# Designing a Minibinder for the Globin of *Biomphalaria glabrata*

The target is a globin from *Biomphalaria glabrata*; the sequence shown may be one domain of it.

Target sequence: SLSDADKKALDASWKKLTAGADGKKNAGINLVLWMFANVPNMRAQFSKFNANQSDDALKGDAEFIKQVNVIVAALDGLLQSVNNPGQLQANLDKLAKSHVNLKIGLEFFGPLQQNIHSFIESALGVGAGSDEPKAWGNLIAAFNETLKKA

Starting binder, the first parent sequence: SIEEYKRRLYERMRTADDVLAVVEEAEEKAERIAEAEEGEGGEEAEELAEEILQVVFDVAVDLYPEYRRDRQ

Predicted complex (target, then binder):
Amino acid sequence: SLSDADKKALDASWKKLTAGADGKKNAGINLVLWMFANVPNMRAQFSKFNANQSDDALKGDAEFIKQVNVIVAALDGLLQSVNNPGQLQANLDKLAKSHVNLKIGLEFFGPLQQNIHSFIESALGVGAGSDEPKAWGNLIAAFNETLKKA
Amino acid sequence: SIEEYKRRLYERMRTADDVLAVVEEAEEKAERIAEAEEGEGGEEAEELAEEILQVVFDVAVDLYPEYRRDRQ
Repeated sequence: SLSDADKKALDASWKKLTAGADGKKNAGINLVLWMFANVPNMRAQFSKFNANQSDDALKGDAEFIKQVNVIVAALDGLLQSVNNPGQLQANLDKLAKSHVNLKIGLEFFGPLQQNIHSFIESALGVGAGSDEPKAWGNLIAAFNETLKKA
Repeated sequence: SIEEYKRRLYERMRTADDVLAVVEEAEEKAERIAEAEEGEGGEEAEELAEEILQVVFDVAVDLYPEYRRDRQ
């Protein structure tokens, strides 16, 4: 479960990550490219575009951008629910069910939980042990606990 | 009805060149609804605003499989 400190850190960090023109799109691009580089076999899960292209080529690939925008929309909606515990859990349940139906499980989300702190540390320029990377790890942990029960 | 709104939003998001523009439009609508109905009607407006935001999330999750590799 997420503490009050986790919820505050998630809200503040998401606002920073998505700030500026095209902020949500850019945050999504950075996250997905980071996942491609840091989560084994993640690229193979996408067939609507060539996921093995360079980062620059992916940024110009309309199908990649569509997928990024859908991922960001879902993540943004999840983060909007963090202050409503019943709704947050319902949204985690829906996400987990969707991924179980796609046969995407802890082989991908385990490494994500382990390493998401590194992405957040780099993106925000904060050190290990800061509230923001810890909160994102705890969010993924909550999703992974839901995924185990699905 | 909320189901018809969801169906229309799904098609808009599925076909849009800029999915996030559609999402932000829906979020602004929810915000306007929540702000405009302060006072006695505020609970119903807040509930409607929350339903709109929930529909956006639901549609985004439903669209995710269209961009994934088919299972082998």

Structures and effects here are all computed, not measured: each effect comes from comparing how a structure prediction model rates the interface before and after a change.

## Binder position 57, facing L78 and L95

Q: F57 sits on the binder's helix 3, where its ring packs against the target's A74, G77, L78, N91, K94 and L95. What happens in an F57W mutant, with a larger aromatic side chain?

A: Predicted affinity is much lower, and the parent sequence stays. The model no longer places this mutant confidently, so there are no new contacts to read. Tryptophan is probably too bulky for a place that holds phenylalanine.

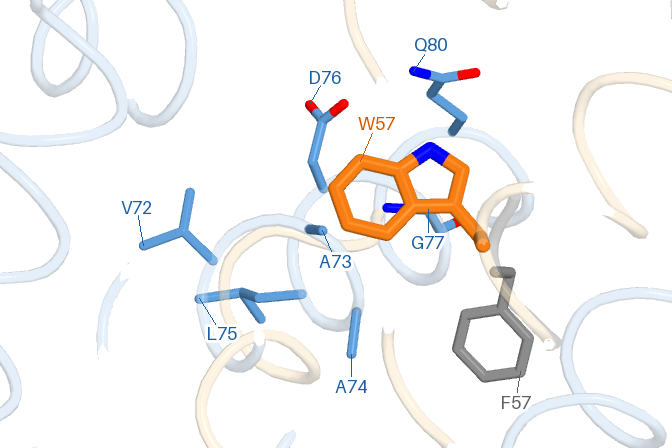
Close-up of F57W laid onto the earlier design's pose, with the old side chain gray, the new one orange and the target's residues, including A74, G77 and Q80, blue. Dashes in these pictures mark polar contacts in a single prediction; the description keeps to bonds found in a majority of the models.

Q: Suppose the side chain shrinks instead. The mutant F57L/V61T puts leucine at 57 and, one helical turn on, replaces V61, which packs on the target's L95, with the more polar threonine. Does the pair help?

A: It does not: predicted affinity is much lower, and the parent sequence is kept. With no trustworthy placement for either new side chain, the contacts cannot explain the loss. Both mutations take nonpolar character or bulk away from the neighborhood of L95, which may matter, but the pair alone cannot say which one hurts.

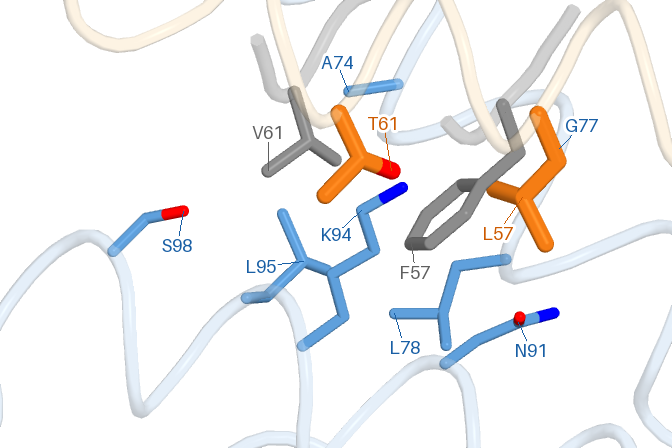
Close-up of F57L/V61T near the target's A74, L78, N91, K94 and L95.

Q: The target's N91 and K94 are polar, and both lie beside F57. Could a polar side chain serve here, as in an F57N mutant?

A: The model says no. Predicted affinity is much lower, the binding pose is lost, and the parent sequence remains. Asparagine is small and polar, so it likely makes a poor replacement for a ring resting on A74, L78 and L95.

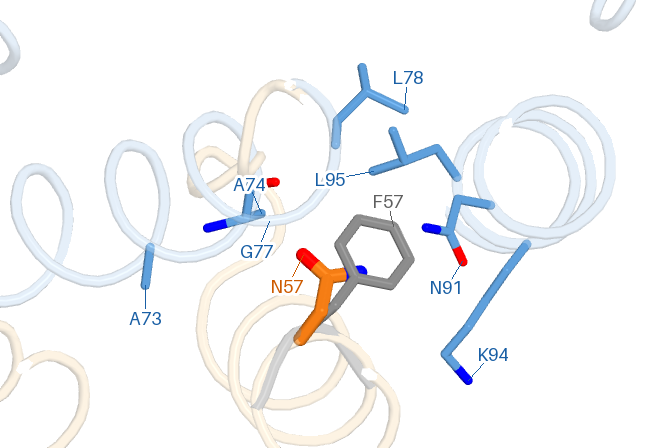
Close-up of F57N laid onto the earlier design's pose, near the target's A74, L78, N91, K94 and L95.

Q: What does F57L do by itself, with V61 left in place beside L95?

A: Predicted affinity is much lower here too, so the parent sequence does not change. Leucine at 57 is enough to cause a large loss, while the effect of V61T on its own stays unknown. Once more the model offers no reliable pose. Leucine is nonpolar but smaller than phenylalanine and has no ring, so size and aromatic character both seem to count.

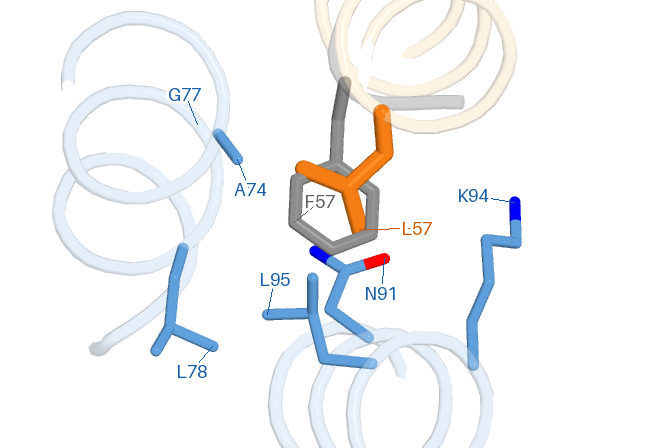
Close-up of F57L near the target's A74, G77, L78, N91, K94 and L95.

## The end of helix 3, near F46 and L102

Q: Two neighboring arginines end the binder's helix 3. The side chain of R68 hydrogen-bonds to the backbone of the target's Q45 and L102 and packs on L102 and I104. That of R69 hydrogen-bonds to the backbone of A44 and lies against Q45 and S47. What if both become nonpolar, as R68M/R69L?

A: Predicted affinity is higher, and this mutant becomes the parent sequence. M68 now packs on Q45, F46, L102 and I104, while L69 makes only slight contact with Q45 and S47. A nonpolar side chain probably suits F46, L102 and I104 well enough to repay the lost hydrogen bonds. The two mutations are not separated.

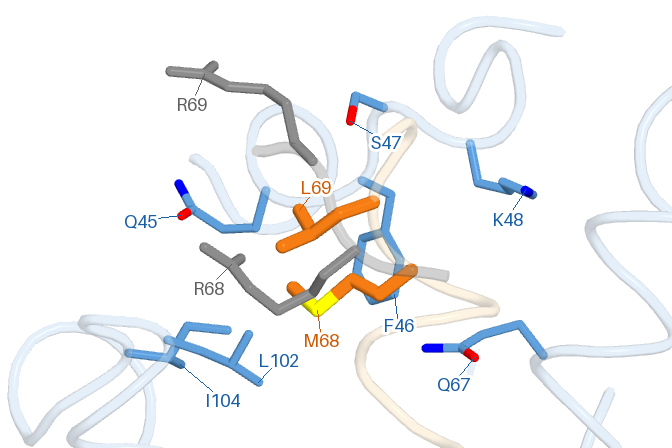
Close-up of R68M/R69L near the target's Q45, F46, S47, L102 and I104.

Q: Y64, also on helix 3, packs on the target's Q67, I71 and H99 in the new parent sequence. Is its hydroxyl needed, or will Y64F do?

A: Phenylalanine does better: predicted affinity is higher, and Y64F joins the parent sequence. F64 packs on Q67, I71 and L102, and its backbone hydrogen-bonds to Q67. Elsewhere, the binder's E24 gains a salt bridge with the target's K24, while E27 loses a hydrogen bond to Q80. The tyrosine hydroxyl had no hydrogen bond to the target, so removing a polar group beside I71 and L102 plausibly costs little.

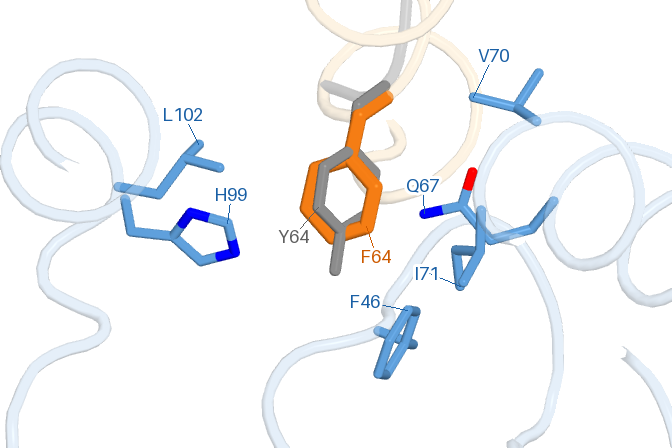
Close-up of Y64F near the target's Q67, I71, H99 and L102.

Q: Next comes L63Y/D70V. The binder's L63 packs on the target's V70. The binder's D70, in the loop after helix 3, packs on S47 and hydrogen-bonds to it through its backbone. Can both positions change at once?

A: Not according to the model, which gives much lower predicted affinity; the parent sequence stands. Y63 finds no lasting contact with the target, and the binder's new valine only grazes S47. The salt bridge between E24 and K24 disappears, as does F64's contact with Q67. Tyrosine is larger and more polar than leucine, which may not suit the target's V70, but the blame cannot be divided between the two mutations.

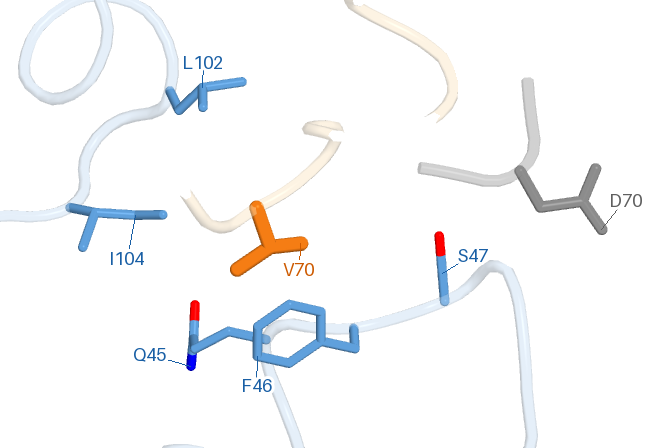
Close-up of D70V, with the old binder laid onto the new pose, near the target's Q45, F46, S47, L102 and I104.

## From K94 along helix 3 to S98 and N101

Q: D58 forms a salt bridge with the target's K94, and L63 packs on V70. What follows from D58Q/L63I, which removes a charge at one position and reshapes a nonpolar side chain at the other?

A: Predicted affinity is lower, leaving the parent sequence as it was. Locally little seems wrong: Q58 hydrogen-bonds to K94 and packs on it, and I63 keeps its contact with V70. Yet the binder's D62 loses its salt bridge with K94, and E24 loses the one with K24. This wider loss of charge pairing may contribute, though neither mutation can be singled out.

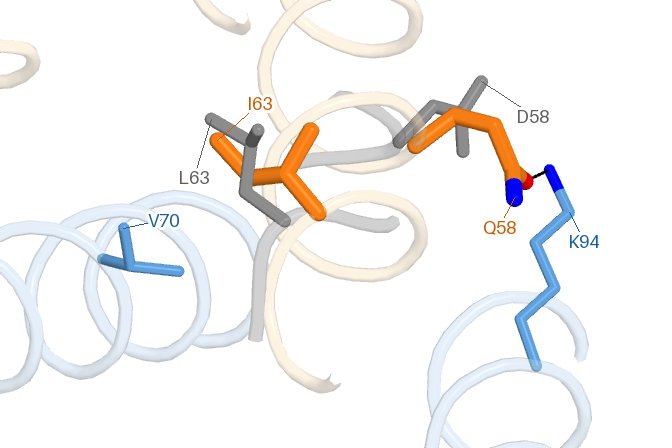
Close-up of D58Q/L63I near the target's V70 and K94.

Q: Consider V19L/M68D. V19, on the binder's helix 2, makes slight contact with the target's N69 and V70. M68 packs on Q45, F46 and I104, and its backbone hydrogen-bonds with the backbone of S47 and K48. Will more bulk at 19 and a charge at 68 be welcome?

A: Predicted affinity is lower, and the parent sequence holds. L19 does pack on N69, but D68 scarcely meets F46 and Q67. A short, charged side chain is likely a poor partner for F46 and I104. Since the mutations arrive together, that remains the likelier explanation, not a proven one.

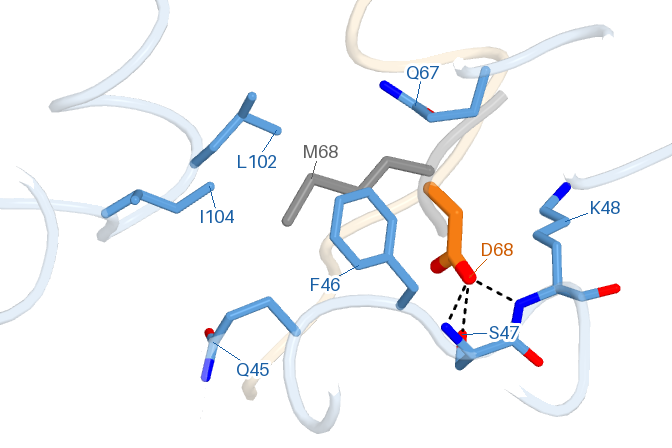
Close-up of M68D near the target's Q45, F46, S47, K48 and I104.

Q: In D58N/P65E, the first mutation removes the charge that pairs with the target's K94. The second replaces P65, which packs on L102, with a longer, acidic side chain. Is this a good trade?

A: Predicted affinity is higher, and the mutant becomes the parent sequence. N58 still packs on K94. E65 hydrogen-bonds to S98 and N101 and packs on both, as well as on L102. The binder's M68 and L69 also gain contact with L102. A polar side chain probably suits polar S98 and N101 better than proline does, although the share owed to D58N is unknown.

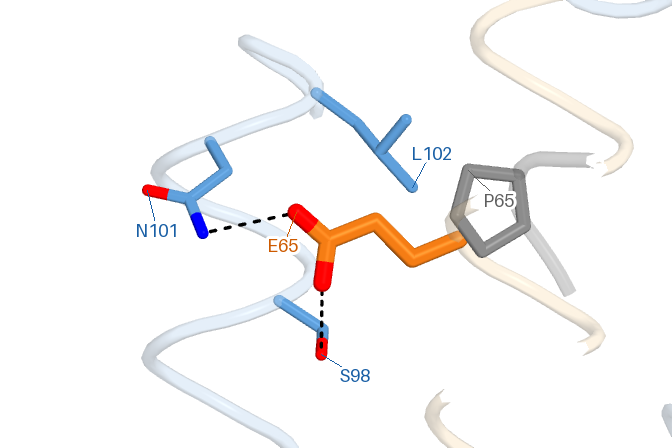
Close-up of P65E near the target's S98, N101 and L102.

## Polar and charged neighbors: Q80, K48 and K24

Q: L53 on helix 3 makes only passing contact with the target's Q80, and the binder's D70 packs on K48 and forms a salt bridge with it. What does L53R/D70E change?

A: Predicted affinity is essentially unchanged, so the parent sequence is retained. R53 hydrogen-bonds to Q80, and E70 preserves the salt bridge with K48, as its matching charge would suggest. Against that, E24 loses its salt bridge with K24 and E50 its hydrogen bond to N84. Gains and losses may simply offset each other.

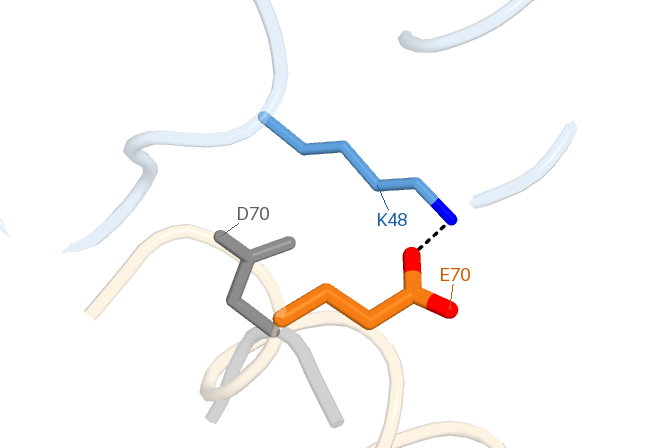
Close-up of D70E near the target's K48.

Q: And L53R alone, starting from the same slight contact with Q80?

A: Predicted affinity hardly moves, and the parent sequence stays in place. Here R53 touches Q80 no more firmly than leucine did. The salt bridge from E24 to K24 and the hydrogen bond from E50 to N84 are both lost, while F57 adds contact with L95. Position 53 probably has too little contact with the target for its chemistry to matter much.

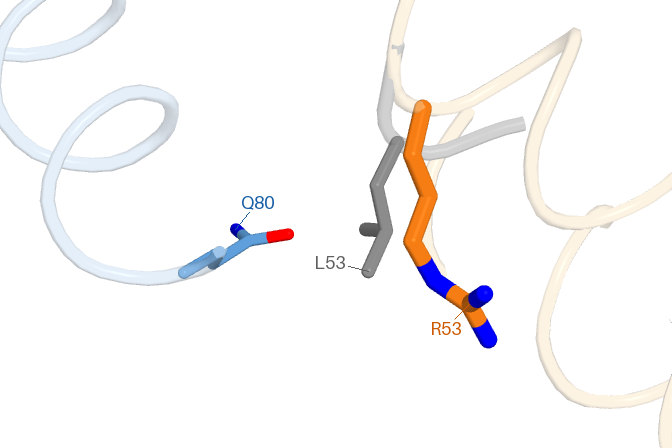
Close-up of L53R near the target's Q80.

Q: E24 on helix 2 forms a salt bridge with the target's K24. If it is shortened to aspartate alongside the same change at 53, as E24D/L53R, does the pairing survive?

A: It does, and predicted affinity is about level with that of the parent sequence, which is kept. D24 holds the salt bridge with K24, as an acid of the same charge can. R53 merely brushes Q80, and the binder's D70 loses its salt bridge with K48.

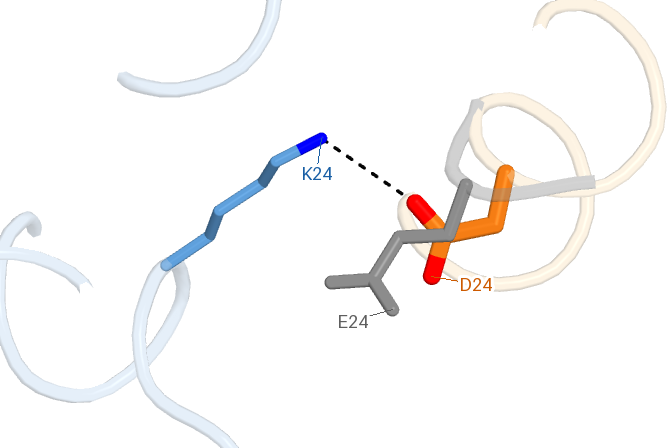
Close-up of E24D near the target's K24.

## Helix 2 and its neighbors, from K24 to Q67

Q: E27 on helix 2 has mixed surroundings: a salt bridge with the target's K24, a hydrogen bond to Q80, and the like charge of D76 close by. Y67 on helix 3 packs on K66 and Q67. What does E27L/Y67F do?

A: Predicted affinity is lower, and the parent sequence is unchanged. L27 has only faint contact with K24 and D76, whereas F67 packs on K48, K66, Q67 and V70. Leucine cannot form a salt bridge with K24, which is a likely cause, though the pair leaves this open.

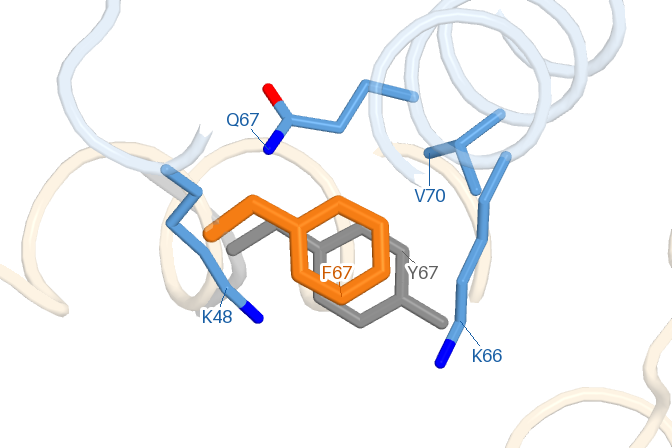
Close-up of Y67F near the target's K48, K66, Q67 and V70.

Q: L20I/A60W touches both helices. L20 packs on the target's K24, K25, N69, V72 and A73, and A60 lies against A73 and A74. Is there room for tryptophan at 60?

A: Probably not, since predicted affinity is much lower and the parent sequence persists. I20 loses its contact with V72 and A73. W60 packs on V70, A73 and A74, but the binder's L63 gives up V70. Tryptophan is far bulkier than alanine and may crowd this spot, yet L20I could also contribute.

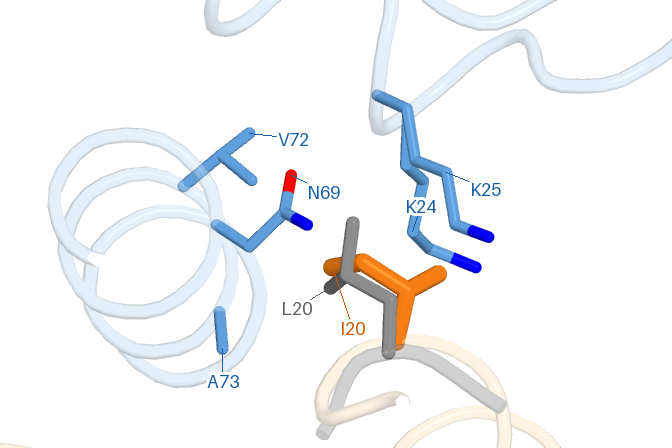
Close-up of L20I near the target's K24, K25, N69, V72 and A73.

Q: Finally, what does Y67F do alone, given that Y67 packs on K66 and Q67?

A: Predicted affinity is practically the same, and the parent sequence is not replaced. F67 packs on Q67 only. The tyrosine hydroxyl had no hydrogen bond to the target, so its removal matters little. This also makes E27L the more likely source of the loss seen in E27L/Y67F.

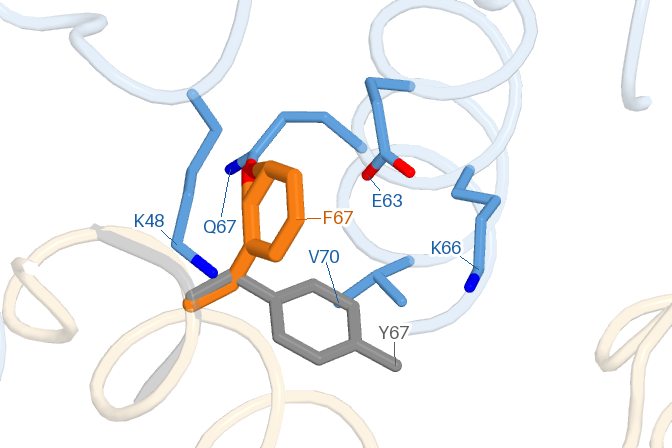
Close-up of Y67F near the target's K48, K66, Q67 and V70.

The best design overall is therefore the D58N/P65E mutant, which also carries R68M, R69L and Y64F. Its predicted affinity is much higher than that of the starting binder.

Final binder: SIEEYKRRLYERMRTADDVLAVVEEAEEKAERIAEAEEGEGGEEAEELAEEILQVVFNVAVDLFEEYMLDRQ

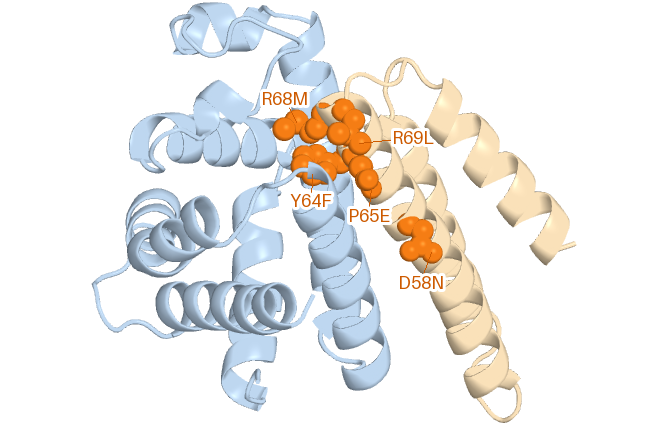
The whole final complex, with the target pale blue, the binder pale orange and the side chains that differ from the start shown as orange spheres.

## What this target wants from a binder

The predictions favor phenylalanine at position 57 above all, against A74, G77, L78, N91 and K94 of the target: tryptophan, leucine and asparagine all fare much worse there. They also favor phenylalanine at 64, near I71 and L102. Nonpolar side chains at 68 and 69 suit F46 and L102 better than the arginines did as a pair, and aspartate at 68 looks unwise.

Polar chemistry has its places too. Glutamate at 65 appears to suit S98 and N101, though it was tested only with D58N. An acid at 27 is probably worth keeping for K24, and either acid serves at 24 and, it seems, at 70. Positions 53 and 67 tolerate the changes tried.

Leucine at 20 and 63 and alanine at 60 are best left alone for now. Their replacements came only in pairs that lowered predicted affinity, so the individual blame is unsettled. The main things to avoid are a changed side chain at 57, probably a bulky one at 60, and the loss of acids that pair with the target's lysines.